User: The target is a DUF5680 domain-containing protein from Paenibacillus, possibly just one domain of it. Where does my 64-residue minibinder sit on it?

Target: MSRLKDLSKDKETIMLRLIGSPDLCKALYYPDSDFLDKPDIEDGSDLFYENIYPTSKVPELSVEAKSYITMAFRGYGPINNRFTKGYIYLYVIIHNSLMRTDYGFLRSDYLLDEINKLMDGQRGIGIGKTNFYKMDEMYVNDSYAGFYTSFKLVE

Starting binder: NSFSDDLTVEEKVRIALLFFLENPNISPEVFKEALREIKKRGFKSEEEIVEIFRRVQAEIERRR

Predicted starting complex, target first:
Amino acid sequence: MSRLKDLSKDKETIMLRLIGSPDLCKALYYPDSDFLDKPDIEDGSDLFYENIYPTSKVPELSVEAKSYITMAFRGYGPINNRFTKGYIYLYVIIHNSLMRTDYGFLRSDYLLDEINKLMDGQRGIGIGKTNFYKMDEMYVNDSYAGFYTSFKLVE
Amino acid sequence: NSFSDDLTVEEKVRIALLFFLENPNISPEVFKEALREIKKRGFKSEEEIVEIFRRVQAEIERRR
Repeated sequence: MSRLKDLSKDKETIMLRLIGSPDLCKALYYPDSDFLDKPDIEDGSDLFYENIYPTSKVPELSVEAKSYITMAFRGYGPINNRFTKGYIYLYVIIHNSLMRTDYGFLRSDYLLDEINKLMDGQRGIGIGKTNFYKMDEMYVNDSYAGFYTSFKLVE
Repeated sequence: NSFSDDLTVEEKVRIALLFFLENPNISPEVFKEALREIKKRGFKSEEEIVEIFRRVQAEIERRR
């Protein structure tokens, strides 16, 4: 089985899960601090290559304030003679002006939590469940803040 | 002789996204325009999706 087709299928699974969450789509799409009060996004696929990227970086971060999710597959290696481990990193990249919300949490906290709900302990990638591995901040630039959450898988 | 209407919007999105992810030479511009067209049309096969991508790619190249 082609390694490229496996990665593409897993990326497809992740991207479709993301747009399958109405509240996550609203958190990405609406710059407003009351984004959960806005209408559901009718077609979440409109967020592909606007707010959701299957690569680890956005080629050009928008001058307009936006929120993004990107992804990378990392650290594949054998555990034993039958199993391979790997890690899925989902990156949250948010313009600094969008961080405050009306809900008593930061937009980044909300997005990371929603991603964790969609990924932690869930089947459909590899032979078991993907399990939370770690979460941390990362530098992007002076206008955008970066974060990631990551999940261990076994194949 | 269709058993129902054409593929659902969800099925169209799934097929188009996977094709794009498997074909890294397709630009994001082509993907976004092709996806818009695919969602407008009825079709029953992956081959029809490939043709949409080829048509959109040619159109975008003609604009330049």

Model: The site includes the target's helical residues Ser8, Lys11, Glu12, Met15, Leu16, Ser45 and Asp46, and its loop residues Asp43, Phe48, Tyr49, Glu50 and Pro54. The binder meets this mix of hydrophobic and polar surface with its first two helices. All structures and binding effects here are inferred by computation, not observed.

User: Would R14L/K32S strengthen the binder's grip?

Model: No, the predicted grip is far weaker. In the starting binder, Arg14 on helix 1 rests against target Leu16, while Lys32 on helix 2 lies against target Tyr49 and forms a salt bridge with Glu50. The variant has no reliable placement, and the effects of the two edits cannot be separated.

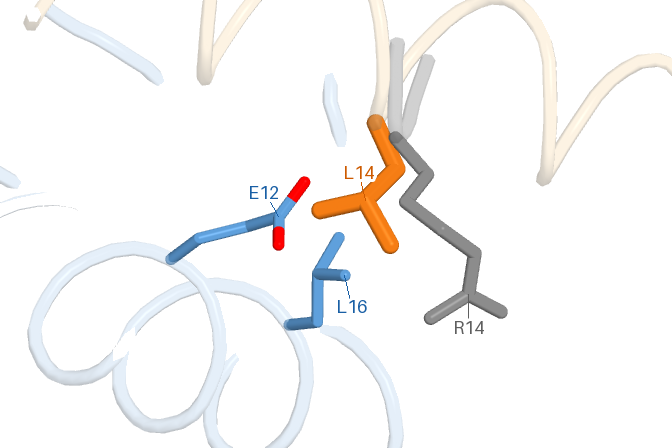
R14L is overlaid on the earlier design's pose, with the old side chain gray, the new one orange, and target Glu12 and Leu16 blue. Each close-up shows one of several predicted models, with close polar atoms joined by dashes; the description keeps to bonds found in a majority of the models.

User: Does the binder attach better after K32M alone?

Model: No, it is predicted to attach far less well, with no dependable pose. Methionine keeps much of lysine's length but lacks its charge, which suggests that pairing with target Glu50 matters.

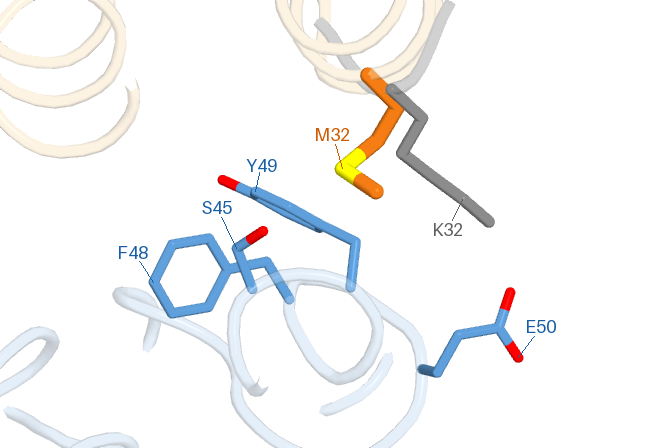
K32M is shown with target Ser45, Phe48, Tyr49 and Glu50.

User: Will the target be bound less tightly after S4P?

Model: Yes, far less tightly in the prediction, and the binder's position becomes uncertain. Binder Ser4 sits in a loop with no lasting target contact, so contacts don't explain this. Proline might restrict the backbone unhelpfully.

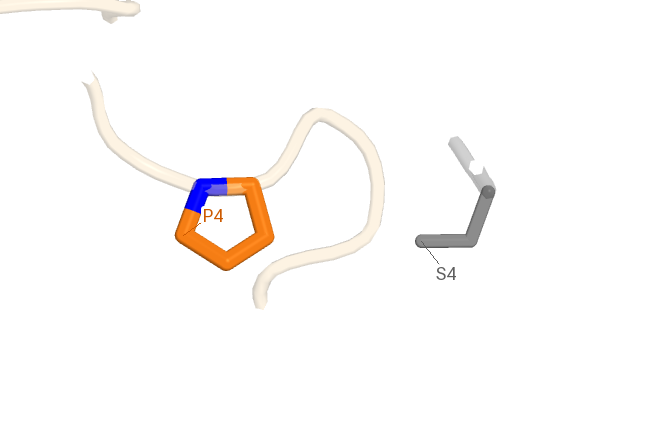
S4P is overlaid on the earlier pose, with no target residue near enough to draw.

User: Should I expect F20H/N25G to boost binding?

Model: Yes, a boost is predicted, making this the best design so far. Binder Phe20 on helix 1 lies against target Tyr49; histidine keeps that ring contact and adds a hydrogen bond. That is a plausible cause, but binder Gly25, though it has no steady target contact, could also help by easing its loop.

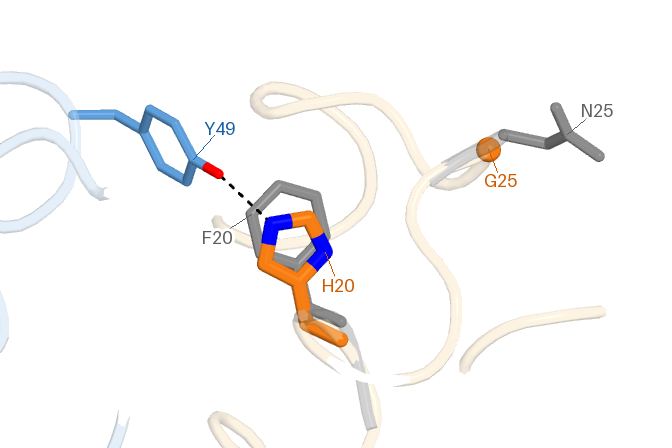
F20H/N25G is shown with target Tyr49.

User: Building on that, is V9H/L17I/K39A favourable for binding?

Model: No, it is computed to be strongly unfavourable, with no trustworthy pose. Binder Val9 only grazes target Asp43, but binder Leu17 nestles among target Glu12, Met15, Leu16 and Phe48. Binder Lys39 forms salt bridges with target Asp43 and Asp46 and a hydrogen bond with Ser45. Isoleucine's different branching or alanine's missing charge could each be costly.

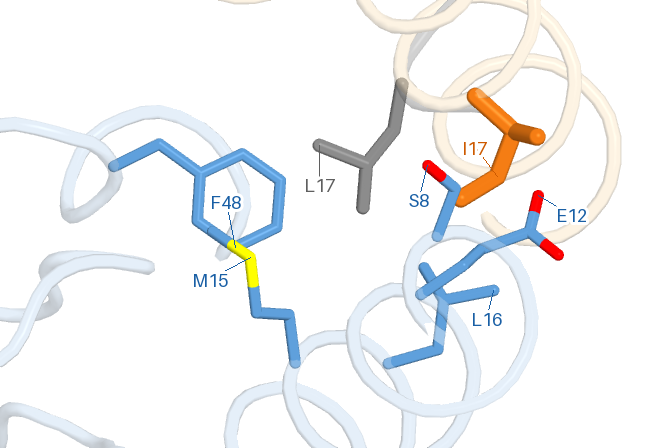
L17I is overlaid on the earlier pose beside target Glu12, Met15, Leu16 and Phe48.

User: What outcome would you anticipate from H20L/K40E?

Model: A large predicted decline. Binder Leu20 loses both the packing and the hydrogen bond with target Tyr49, consistent with a ring suiting that spot. Binder position 40 on helix 2 makes no steady contact either way, though its charge reversal may contribute.

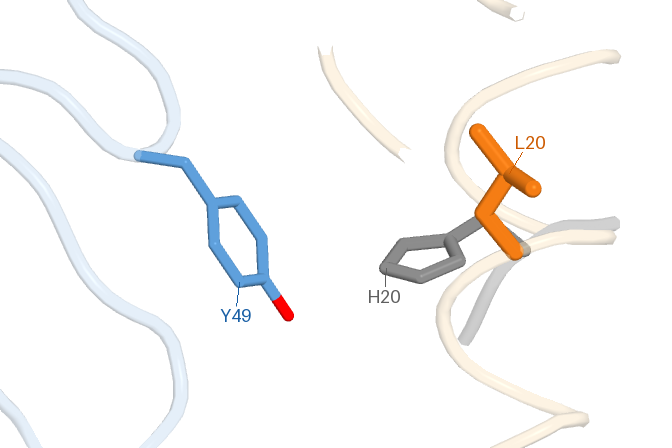
H20L is shown with target Tyr49.

User: Would L21Y strengthen the grip?

Model: No, the modelled grip weakens greatly. Binder Leu21 on helix 1 fits among target Ser8, Lys11, Glu12 and Pro54, with a backbone hydrogen bond to Ser8. The variant cannot be placed reliably; tyrosine's long, rigid side chain probably suits this space poorly.

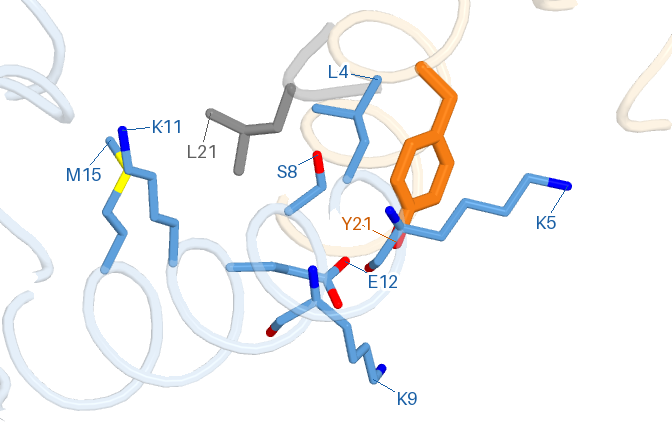
L21Y is overlaid on the earlier pose near target Ser8, Lys11, Glu12 and Met15.

User: Does the binder attach better after P28Y?

Model: No, far poorer attachment is expected. Binder Pro28 on helix 2 touches target Tyr49. Tyrosine keeps that contact and also reaches target Tyr53 and Pro59, so the contacts don't account for the loss. Proline may help shape this part of the helix.

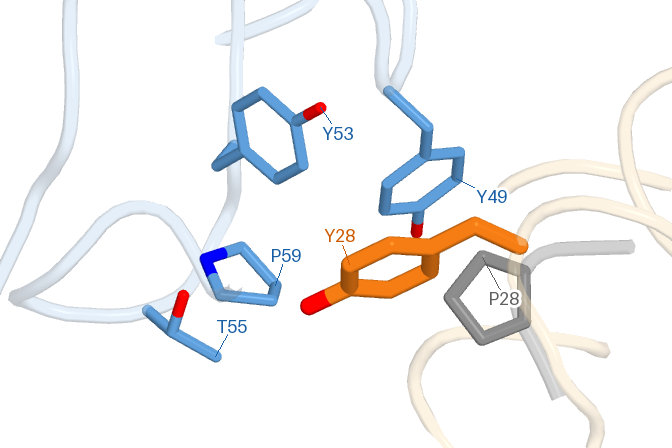
P28Y is shown with target Tyr49, Tyr53, Thr55 and Pro59.

User: Will the target be bound less tightly after R14Q/L18I/E22D?

Model: Yes, predicted binding is far looser, with no clear pose. Along binder helix 1, Arg14 meets target Leu16, Leu18 meets target Ser8 and Glu12, and Glu22 brushes target Leu4, Lys5 and Ser8. Charge, branching and reach change together, so no single edit takes the blame.

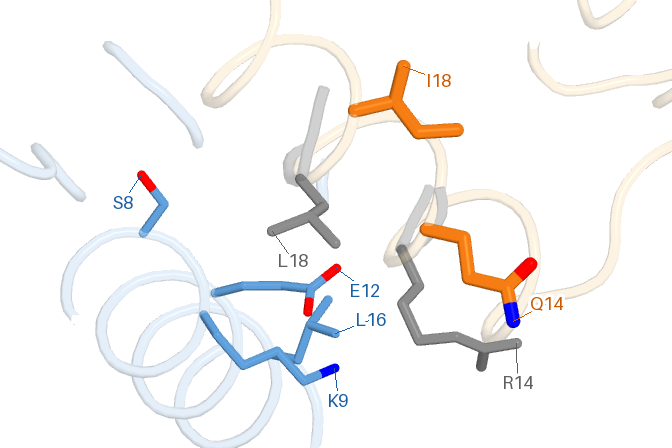
R14Q/L18I is overlaid on the earlier pose beside target Ser8, Lys9, Glu12 and Leu16.

User: Should I expect P28W to boost binding?

Model: No, expect a decline, though a smaller one than with tyrosine. Tryptophan still lies against target Tyr49, so neither lost contact nor size alone explains it. Proline's backbone constraint may again be what is missing.

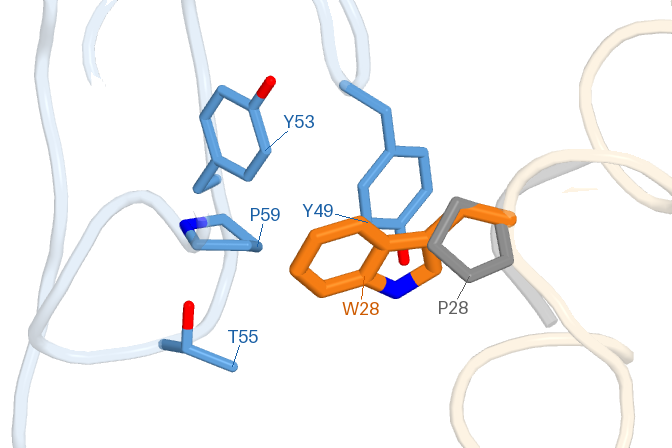
P28W is shown with target Tyr49, Tyr53, Thr55 and Pro59.

User: Is L18S a favourable edit?

Model: Yes, it is predicted to be favourable, and joins F20H/N25G in the best design so far. Binder Leu18 leans on target Ser8 and Glu12, whereas serine forms a hydrogen bond with Glu12. A small hydroxyl probably suits that acidic neighbour better than a hydrocarbon does.

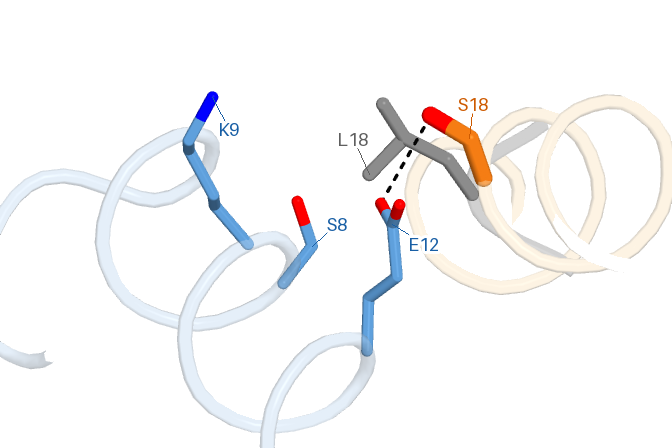
L18S is shown with target Ser8, Lys9 and Glu12.

User: What would you anticipate from V9L/P28I/L35R?

Model: A steep decline in computed binding. Binder Leu9 touches target Asp43, and binder Ile28 keeps contact with target Tyr49. On binder helix 2, Leu35 only skims target Ser45, while arginine contacts target Asp46 and hydrogen-bonds to the backbone of Ser45 and Phe48. Binder Lys32 gains a hydrogen bond to target Tyr49's backbone, but binder Lys39 loses its own to target Ser45. That loss, or removing proline, may outweigh the gains.

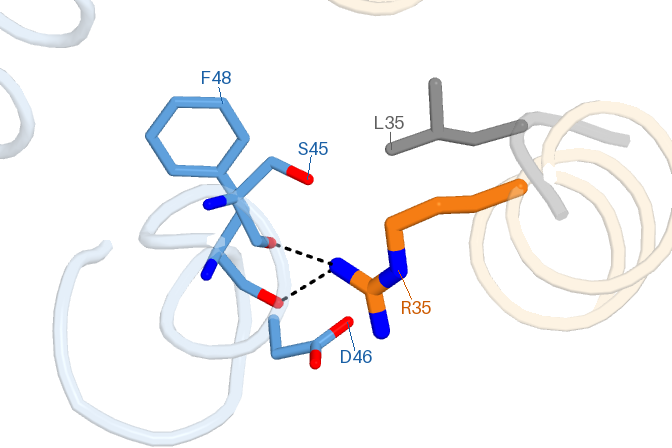
L35R is shown with target Ser45, Asp46 and Phe48.

User: Would E22D/F31I strengthen the grip?

Model: No, the predicted grip is much weaker and the pose uncertain. Binder Glu22 hardly reaches target Ser8, whereas binder Phe31 on helix 2 presses against target Phe48 and Tyr49. Losing that aromatic packing is a reasonable explanation, though the edit isn't isolated.

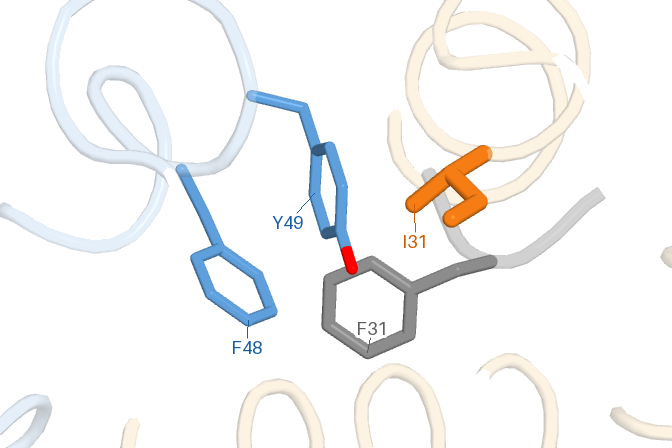
F31I is shown with target Phe48 and Tyr49.

User: Does the binder attach better after D5G/V9H/G42P?

Model: Yes, it is predicted to attach better, and all three edits enter the best design so far. On binder helix 1, His9 turns valine's glancing contact with target Asp43 into a hydrogen bond. The two loop edits make no steady target contact but could alter backbone shape or charge. V9H also appears in the unsuccessful V9H/L17I/K39A, so its own contribution is unsettled.

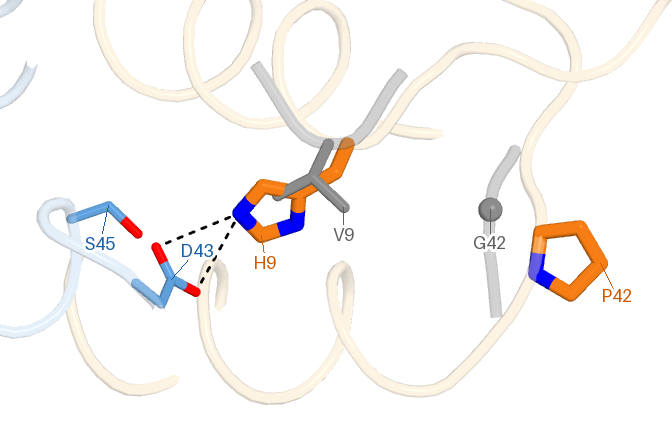
V9H/G42P is shown with target Asp43 and Ser45.

User: Will the target be bound less tightly after R14N/L21F/L35M?

Model: Yes, much less tightly, as modelled. Binder Asn14 still meets target Leu16, and binder Met35 stays marginal. Binder Phe21 adds contact with target Phe48 but loses the backbone hydrogen bond to target Ser8. The ring may displace the helix, though the other edits could contribute.

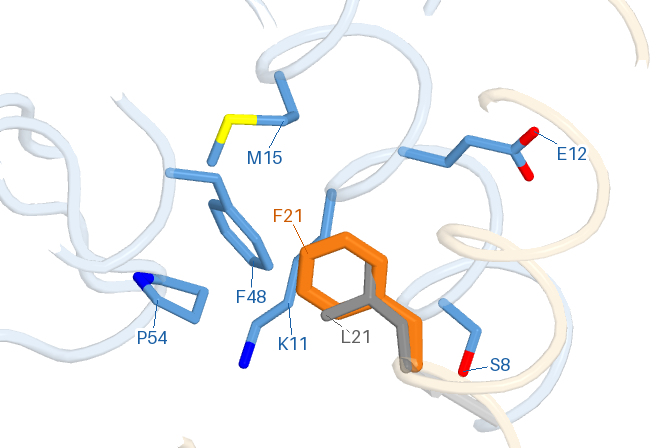
L21F is shown with target Ser8, Lys11, Glu12, Phe48 and Pro54.

User: Should I expect L21N to boost binding?

Model: No, expect a large decline. Asparagine hydrogen-bonds to the backbone of target Ser8 but gives up leucine's packing against target Ser8, Lys11, Glu12 and Pro54. Together with the aromatic variants, this suggests the spot needs a nonpolar side chain of leucine's size.

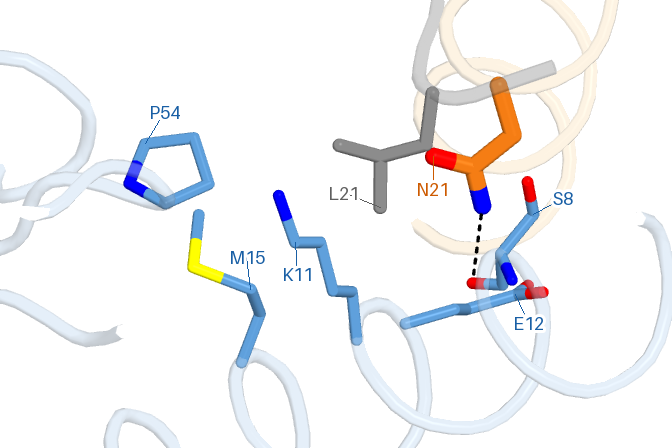
L21N is shown with target Ser8, Lys11, Glu12, Met15 and Pro54.

User: Is R14Y favourable?

Model: No, the prediction is strongly unfavourable. Tyrosine keeps contact with target Leu16 and also presses on Glu12, while binder Ser18 loses its hydrogen bond to that glutamate. Disturbing this bond, or removing a positive charge near an acid, could explain the loss.

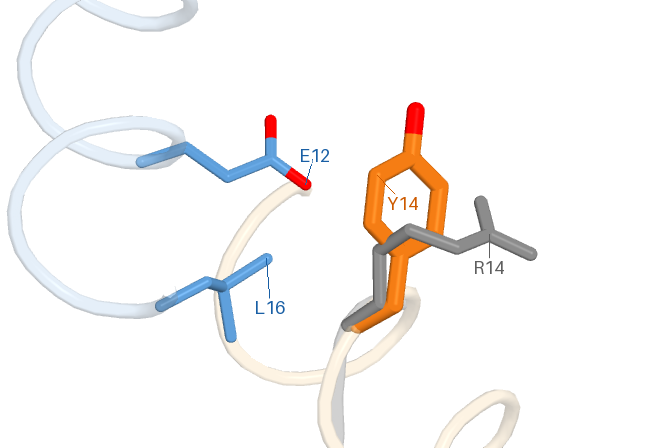
R14Y is shown with target Glu12 and Leu16.

User: What would you anticipate from F31I/K39D?

Model: A large predicted decline, with no reliable placement. The binder loses the ring facing target Phe48 and Tyr49, and an acid replaces the lysine paired with target Asp43 and Asp46. Poorer packing and charge repulsion are both plausible causes.

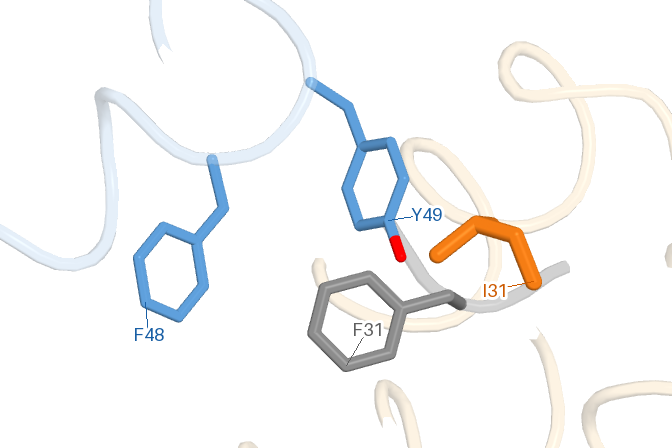
F31I is shown beside target Phe48 and Tyr49.

User: Would S18Y/H20W strengthen the grip?

Model: No, the computed grip is far weaker. Binder Tyr18 trades serine's hydrogen bond for packing against target Ser8, Lys9 and Glu12. Binder Trp20 keeps a hydrogen bond to target Tyr49 and also reaches Met15 and Pro54. Binder Glu22 gains a hydrogen bond to target Ser8, and binder Arg14 pairs with target Glu12 but approaches the target's positive Lys9. Crowding or repulsion may outweigh the added contacts.

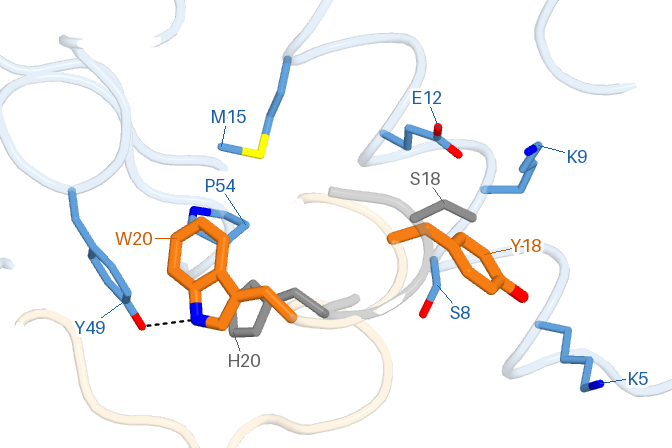
S18Y/H20W is shown with target Ser8, Lys9, Glu12, Met15, Tyr49 and Pro54.

User: Which design is best overall?

Model: The one carrying D5G/V9H/L18S/F20H/N25G/G42P. It is predicted to bind far better than the start, with a confidently modelled interface.

Final binder: NSFSGDLTHEEKVRIALSFHLENPGISPEVFKEALREIKKRPFKSEEEIVEIFRRVQAEIERRR

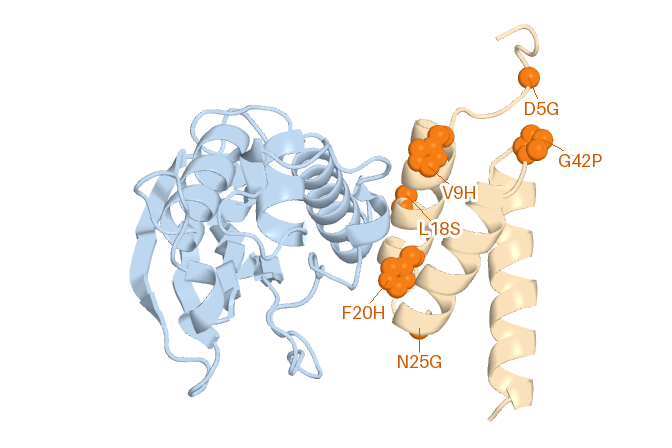
The whole final complex is shown with the target pale blue, the binder pale orange, and side chains that differ from the start as orange spheres.

User: What does this target want from a binder?

Model: The predictions favour a closely fitted hydrophobic centre: binder Leu17 against target Met15, Leu16 and Phe48, binder Leu21 beside target Lys11 and Pro54, and binder Phe31 against target Phe48 and Tyr49. Of these, only binder position 21 is tested alone.

Around that centre, they favour positive charges facing acids, with binder Lys32 at target Glu50 and binder Lys39 at target Asp43 and Asp46. They also favour modestly sized hydrogen-bonding side chains: binder Ser18 for target Glu12 and, less certainly, binder His20 and His9 for target Tyr49 and Asp43 respectively. The binder's Arg14 and Pro28 appear worth keeping.

In the binder, they argue against removing those lysines, putting proline at position 4, or replacing Leu21 with an aromatic ring or a small polar group. Bulk added just to touch more surface is also best avoided, since several variants gain contacts while their predicted binding falls.